# Antibody Fv variants against phytochrome C

The starting design is an antibody Fv that sits across helices, loops and a strand in a segment of Arabidopsis phytochrome C (UniProt P14714).

Target: YLRHEVKDPEKAISFLQDLLHSSGLSEDQKRLLRTSVLCREQLAKVISDSDIEGIEEGYVELDCSEFGLQESLEAVVKQVMELSIERKVQISCDYPQEVSSMRLYGDNLRLQQILSETLLSSIRFTPALRGLCVSFKVIARIEAIGKRMKRVELEFRIIHPAPGLPEDLVREMFQPLRKGTSREGLGLHITQKLVKLMERGTLRYLRESEMSAFVILTEFPLI

Starting design: VH: QVQLVQSGAEVKKPGASVKVSCKASGYTFNVYGIHWVRQAPGQGLEWMGWIAPYSGNTNYAQKVQGRVTMTADTSTSTAYMDLRSLRSDDTAVYYCARGDYYRGMDVWGQGTTVTVSS VL: DIVMTQTPLSLSVTPGQPASISCKSSQSLLVLEGNTYLYWYLQKPGQPPQLLIYEVSNRFSGVPDRFSGSGSGTDFTLKISRVEAEDVGIYYCMQGTHWPYTFGQGTKVEIK

Modelled complex:
């Protein structure tokens, strides 16, 4: 009950932040908006921390509803925009045309949580050089499977300049929680667990010579 | 060019300590782990432990737990392995290796020979 | 600790002939979805070990395609389709799924 009610204020705060961001702000207003975004991030982490036992043990049930994929992806990009501006890292989005009309059945908030955390981490660990870019790519494959309605397999690639995340953060993401896990590691670990709860969900972190990437596979009913 | 350059050979008496250094160059030190692996004369490879330079987190093999300390200095891109209370069966070549979560130990140092004899 | 057992421990091969090395783990390495952290290393005479194969079957950069890895669960194999003189050395499998990381005993490959 309490955790659910706290999440509703988070949605309200996020909406107000979007509205303020679009309205041409003074320097003091920009500072207040940044503080508000940081408070929202802290609140989301507190809610996630309350869910950790359930997520770790697999008791958390997804809260499924109909949602638009384009709107979810736009919300994710907005959620990470301040860090992108602060670190002078551009976000390049690459979605197939059909994304704009996709209506999915699934847990929209957990999808946004997964994508936001991986985007934030990619921005945070992009080298402090000007003009660097994080690429947010979506690959969609529509399947008509068996006796069921159409389904879509989604592959999200969040690509950032090499070398990417420290090895201990990658390790914290995939290994059981222990005392001394970093705040960043906890967020990524929760993210990895949430992806595994999703249908056909997998998460990998790939390290290449020029770029490193989160690769997230999920599957959703298409409405 | 990715390189790990280790300190020179050491001769020690039983009960002493040795500290081997491993200087990294050609890559971002903080984003990879450092493993330590030893090889006694004529024997196979033995994993000793690992350190994450970013956080200082370590994991040690049980056989050396309590006698080994692994550290990293991110300002000099140098990892260290300190092995205490040396015994004759600690005579080995000690390697450092860069660690990646998926690729494992992909770049190795040249090795440091440690000889423990009375 | 996971025990990694290699067979054979020594292998004498005529140049141009195939070679095959088995590695068995005391526990399944399938605990990570889509990932099996099983590696092959080659230590040539007088050199540090070098990575050949990571995640069961992926060749590391610069490794010739005559090397291939396969297997799942507890049973893994390194194959060399045509052994060359430069392939002489000791081959180790290693698991990186569970702490502590553990190596096999090594397989010495020699040319007849």

HC and LC mark the binder's heavy and light chains, and unprefixed residues belong to the target. Numbering is sequential along each chain, with no antibody scheme. Every structure and binding outcome here comes from computation rather than experiment.

The first two HC binding loops cover Pro163 and Pro166 through Asp168, while the third reaches Val170, Phe174 and the stretch from Arg204 to Glu208. The LC meets Arg171 and Arg204.

## HC tyrosine 54 to histidine and LC glutamate 33 to glutamine

HC Tyr54 rests against Phe125, Pro166 and Asp168, while LC Glu33 grazes Lys196. With both mutated, predicted affinity is far lower than for the starting design. No reliable pose emerges, and neither mutation can be blamed alone.

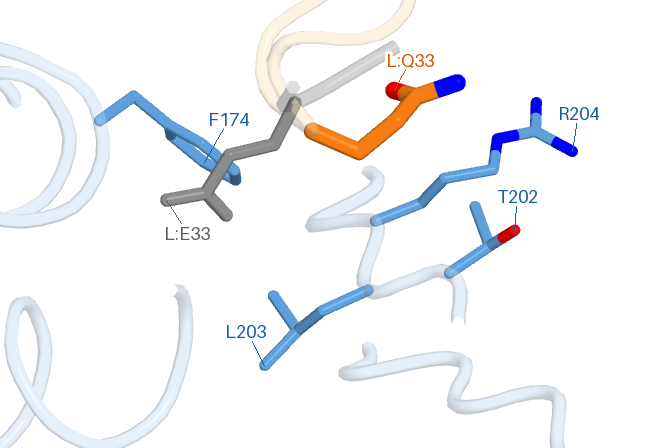
LC glutamate 33 to glutamine near Phe174 and Arg204, with the old binder overlaid on the new pose (old side chain gray, new orange, target blue). In every panel, a dashed line is a polar contact in that particular model; the text follows the consensus of the predictions, so the two can differ.

## LC tyrosine 101 to threonine

LC Tyr101, in CDR-L3, hydrogen-bonds to Arg171. The threonine variant is far inferior by the score. Its placement is uncertain, but threonine is plausibly too short to reach the arginine.

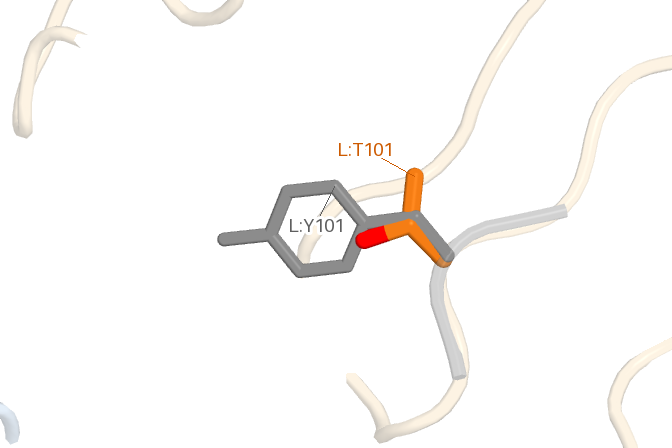
LC tyrosine 101 to threonine, with the old binder overlaid on the new pose.

## HC glycine 33 to alanine and HC tyrosine 54 to histidine

HC Gly33 bonds to Glu167 through its backbone, and HC Tyr54 covers Phe125, Pro166 and Asp168. Together, the mutations are expected to reduce affinity sharply. The complex cannot be modelled with confidence. Both paired variants contain HC His54, which casts suspicion on it without isolating its effect.

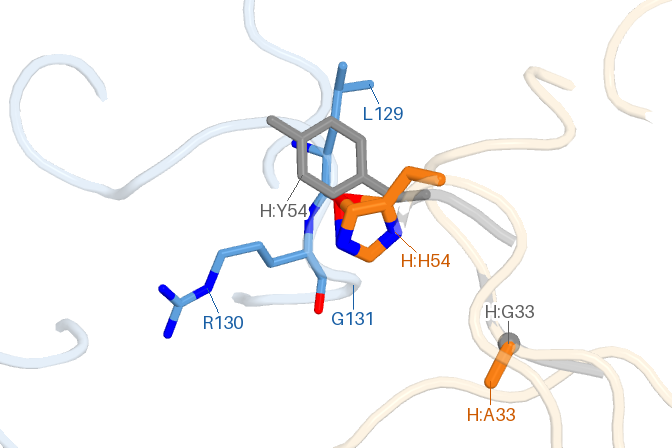
HC glycine 33 to alanine and tyrosine 54 to histidine, with Leu129, Arg130 and Gly131 drawn and the old binder overlaid on the new pose.

## HC alanine 52 to glycine

HC Ala52, in CDR-H2, lies against Asp168. Removing its methyl group leaves predicted affinity about level, so the starting design remains the running best. Glycine only brushes Asp168, and some contacts with Tyr205 and Arg207 disappear, perhaps offset by new ones with Glu172, Gln175 and Lys196.

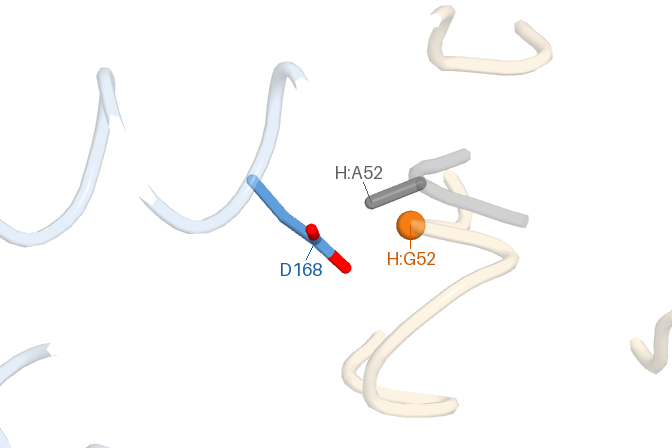
HC alanine 52 to glycine beside Asp168.

## HC alanine 52 to serine

This mutation adds a hydroxyl to the same side chain facing Asp168. Predicted affinity is higher, and the variant becomes the running best. Serine keeps the same packing contact. A small polar group may suit the carboxylate better, though no new bond appears in this model.

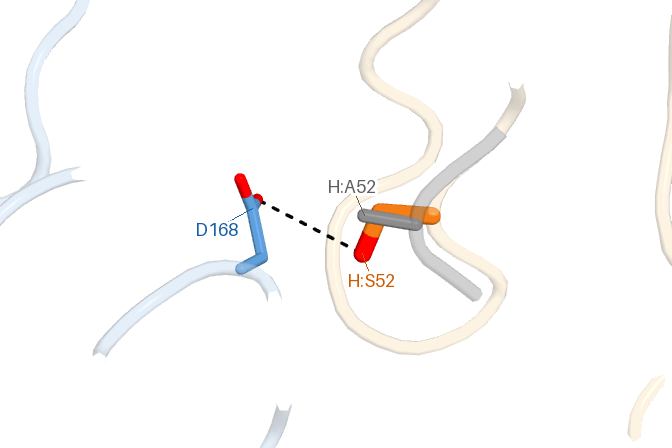
HC alanine 52 to serine beside Asp168.

## HC serine 52 to asparagine

HC Ser52, tucked against Asp168, gives way to a longer amide. By the score, the result is far inferior to the running best. There is no dependable pose to inspect, but the tolerance of glycine, alanine and serine suggests a size limit.

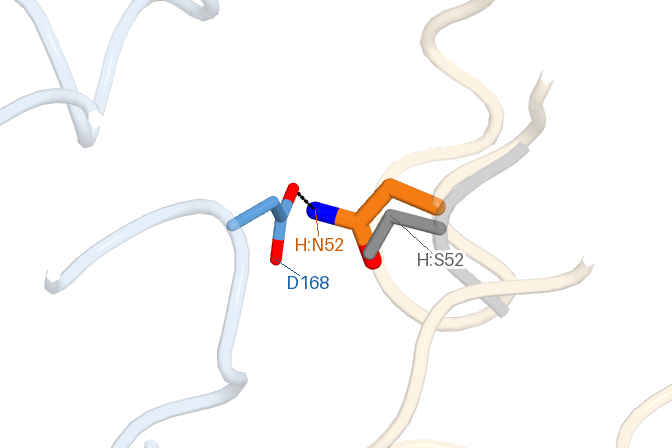
HC serine 52 to asparagine near Asp168, with the old binder overlaid on the new pose.

## HC asparagine 30 to valine

HC Asn30, in CDR-H1, makes only glancing contact with Pro166. Valine leaves predicted affinity essentially unchanged and is not kept. It is just as peripheral, and neighbouring HC Val31 loses its packing with Pro166.

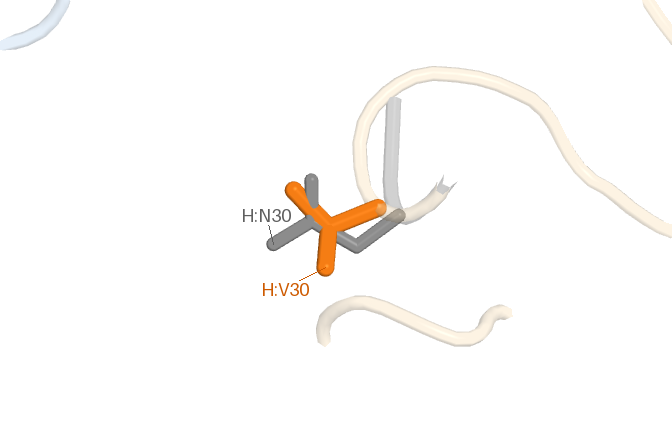
HC asparagine 30 to valine in close-up.

## HC asparagine 30 to tyrosine

An aromatic ring now replaces HC Asn30 at the edge of Pro166. The variant scores about the same, and the running best stands. Tyrosine does lean on Pro166, but HC Val31, HC Tyr32 and HC Tyr102 lose packing with Pro166, Arg207 and Arg204 respectively, which may cancel the gain.

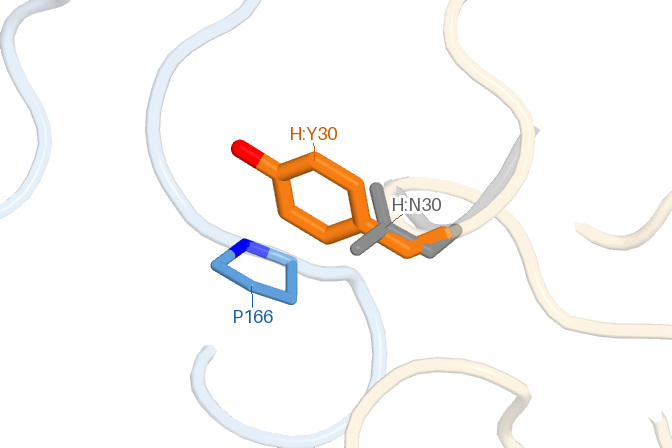
HC asparagine 30 to tyrosine beside Pro166.

## LC tyrosine 101 to glutamine

Glutamine replaces the LC tyrosine that bonds to Arg171. This mutation is expected to reduce affinity. The new side chain scarcely reaches Arg171, and HC Trp50 also loses contact with it, amid other shifts. Both substitutions at this position suggest that tyrosine's length and rigidity help hold the arginine.

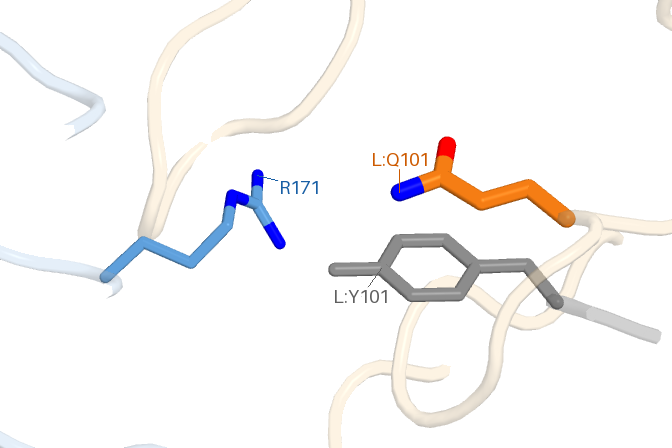
LC tyrosine 101 to glutamine beside Arg171.

## HC asparagine 30 to threonine

HC Asn30, still skimming Pro166, becomes threonine. The variant is superior by the score and takes over as the running best, retaining HC Ser52. Threonine hardly touches Pro166, and HC Val31 loses its packing there. Valine produces the same pattern without a gain, so these contacts do not explain the result.

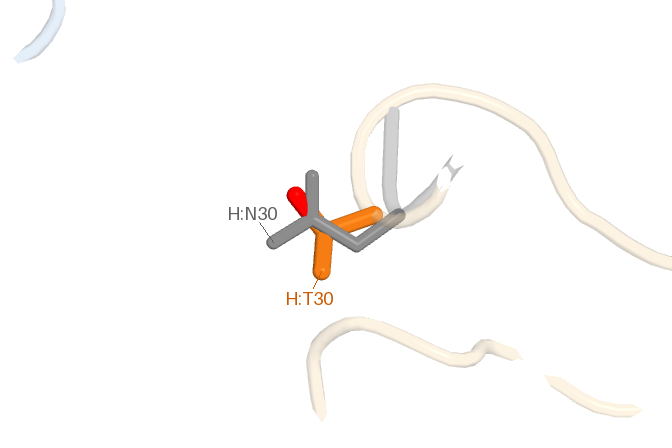
HC asparagine 30 to threonine in close-up.

## LC glutamate 55 to aspartate

LC Glu55, in CDR-L2, forms a salt bridge with Arg204. With aspartate, predicted affinity is lower. The charge is preserved, but the side chain makes no stable target contact, probably because it is one methylene shorter. LC Asn35 regains a bond to Arg204, while HC Trp50 and HC Ser52 lose contacts around Asp168.

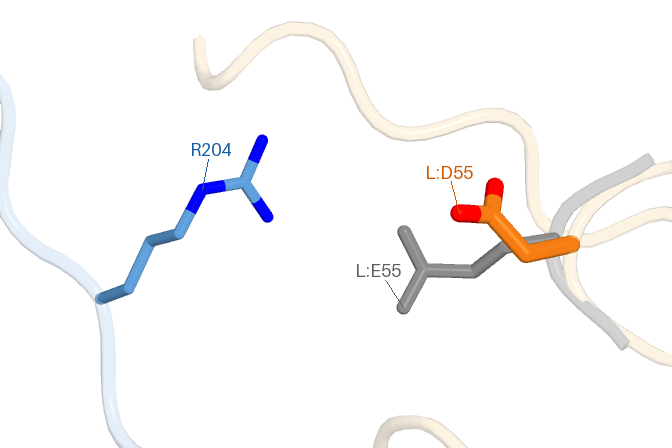
LC glutamate 55 to aspartate near Arg204.

## HC glycine 99 to serine

HC Gly99, in CDR-H3, is only just in contact with Glu167. Serine is expected to enhance affinity, and it joins HC Thr30 and HC Ser52 in the running best. It hydrogen-bonds to Glu167, and the LC Asn35 bond to Arg204 returns. These gains apparently outweigh losing HC Trp50's packing with Glu167 and a bond that HC Ser52 makes to Asp168 in the preceding running best.

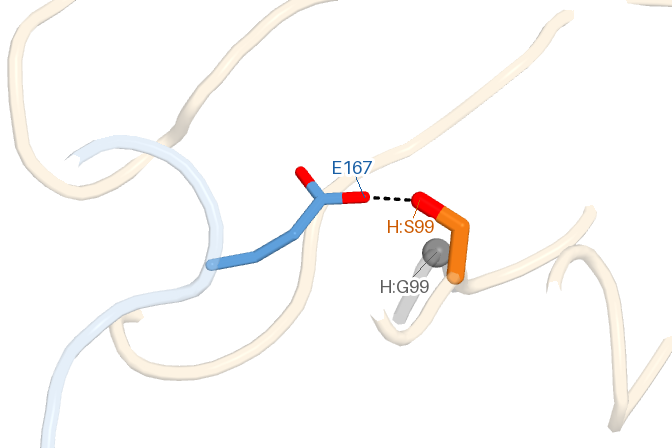
HC glycine 99 to serine beside Glu167.

## HC tyrosine 101 to aspartate

HC Tyr101, in CDR-H3, nestles against Val170, Arg171 and Phe174 and bonds to Gln175. Predicted affinity is much lower with aspartate. Of those partners it keeps only Val170, and its new salt bridge to Arg207 comes as HC Asp100 loses its own. A small charged group likely cannot replace the ring's broad packing.

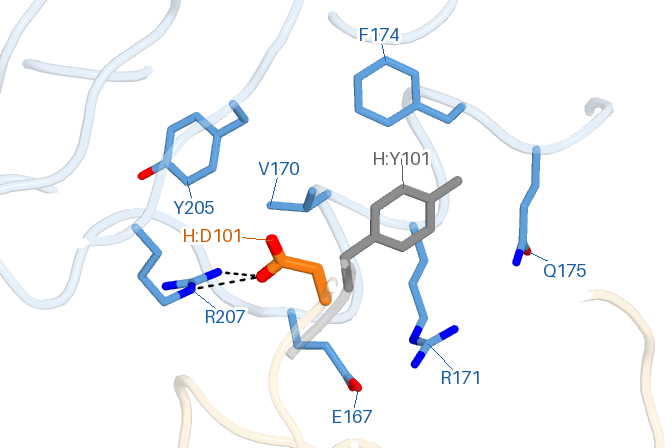
HC tyrosine 101 to aspartate among Val170, Arg171, Phe174, Gln175 and Arg207.

## LC glutamate 33 to tyrosine

In the running best, LC Glu33 of CDR-L1 lies against Phe174. The tyrosine variant is inferior by the score and is set aside. It instead meets Lys196 through packing and a backbone hydrogen bond, while LC Asn35 releases Arg204. The new contacts seem to be worth less than the old.

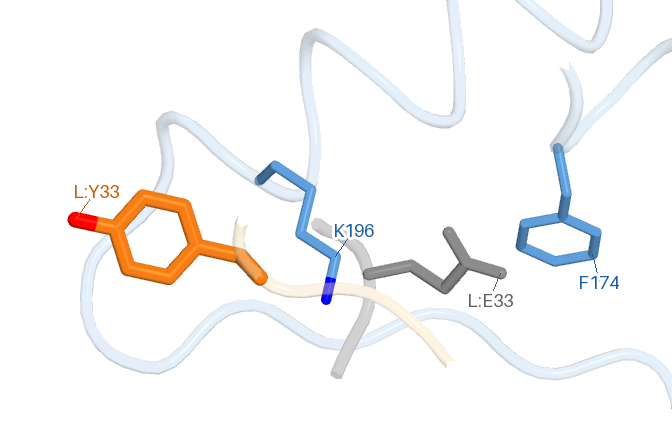
LC glutamate 33 to tyrosine near Phe174 and Lys196.

## The design with HC Thr30, Ser52 and Ser99

The overall best carries three HC mutations: asparagine 30 to threonine, alanine 52 to serine and glycine 99 to serine. Its predicted affinity is far higher than the starting design's, and its interface is modelled with confidence.

Final design: VH: QVQLVQSGAEVKKPGASVKVSCKASGYTFTVYGIHWVRQAPGQGLEWMGWISPYSGNTNYAQKVQGRVTMTADTSTSTAYMDLRSLRSDDTAVYYCARSDYYRGMDVWGQGTTVTVSS VL: DIVMTQTPLSLSVTPGQPASISCKSSQSLLVLEGNTYLYWYLQKPGQPPQLLIYEVSNRFSGVPDRFSGSGSGTDFTLKISRVEAEDVGIYYCMQGTHWPYTFGQGTKVEIK

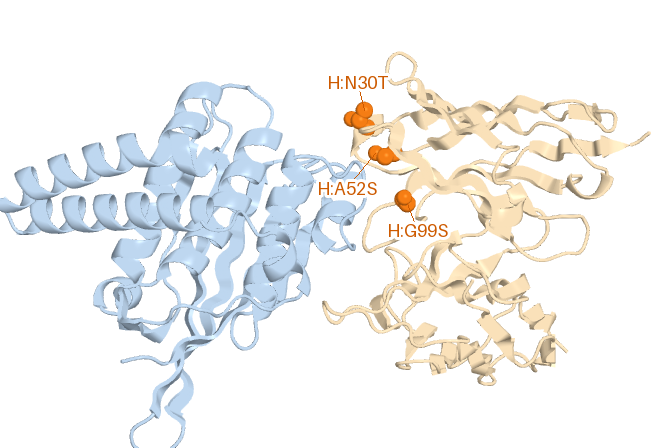
The whole final complex, with the target pale blue, the binder pale orange and the mutated side chains as orange spheres.

## What the predictions favor

Around acidic Glu167 and Asp168, the predictions favor small hydroxyl side chains at HC 52 and 99, alongside hydrogen bonds from HC Trp50, HC Ser55, HC Asn57 and the CDR-H1 backbone. Threonine is preferred at HC 30, for unclear reasons.

Tyrosine is favored at HC 101 to cover Val170, Arg171 and Phe174, and at LC 101 to bond with Arg171. HC Tyr54 probably matters too, though it is never mutated alone. Glutamate suits LC 55, where it reaches Arg204, and LC 33, beside Phe174. HC Asp100 and HC Arg103, both unvaried, pair with Arg207 and Glu208.

The predictions argue against extra bulk at HC 52, tyrosine at LC 33, a shorter acid at LC 55, and trading either chain's Tyr101 for a smaller polar residue.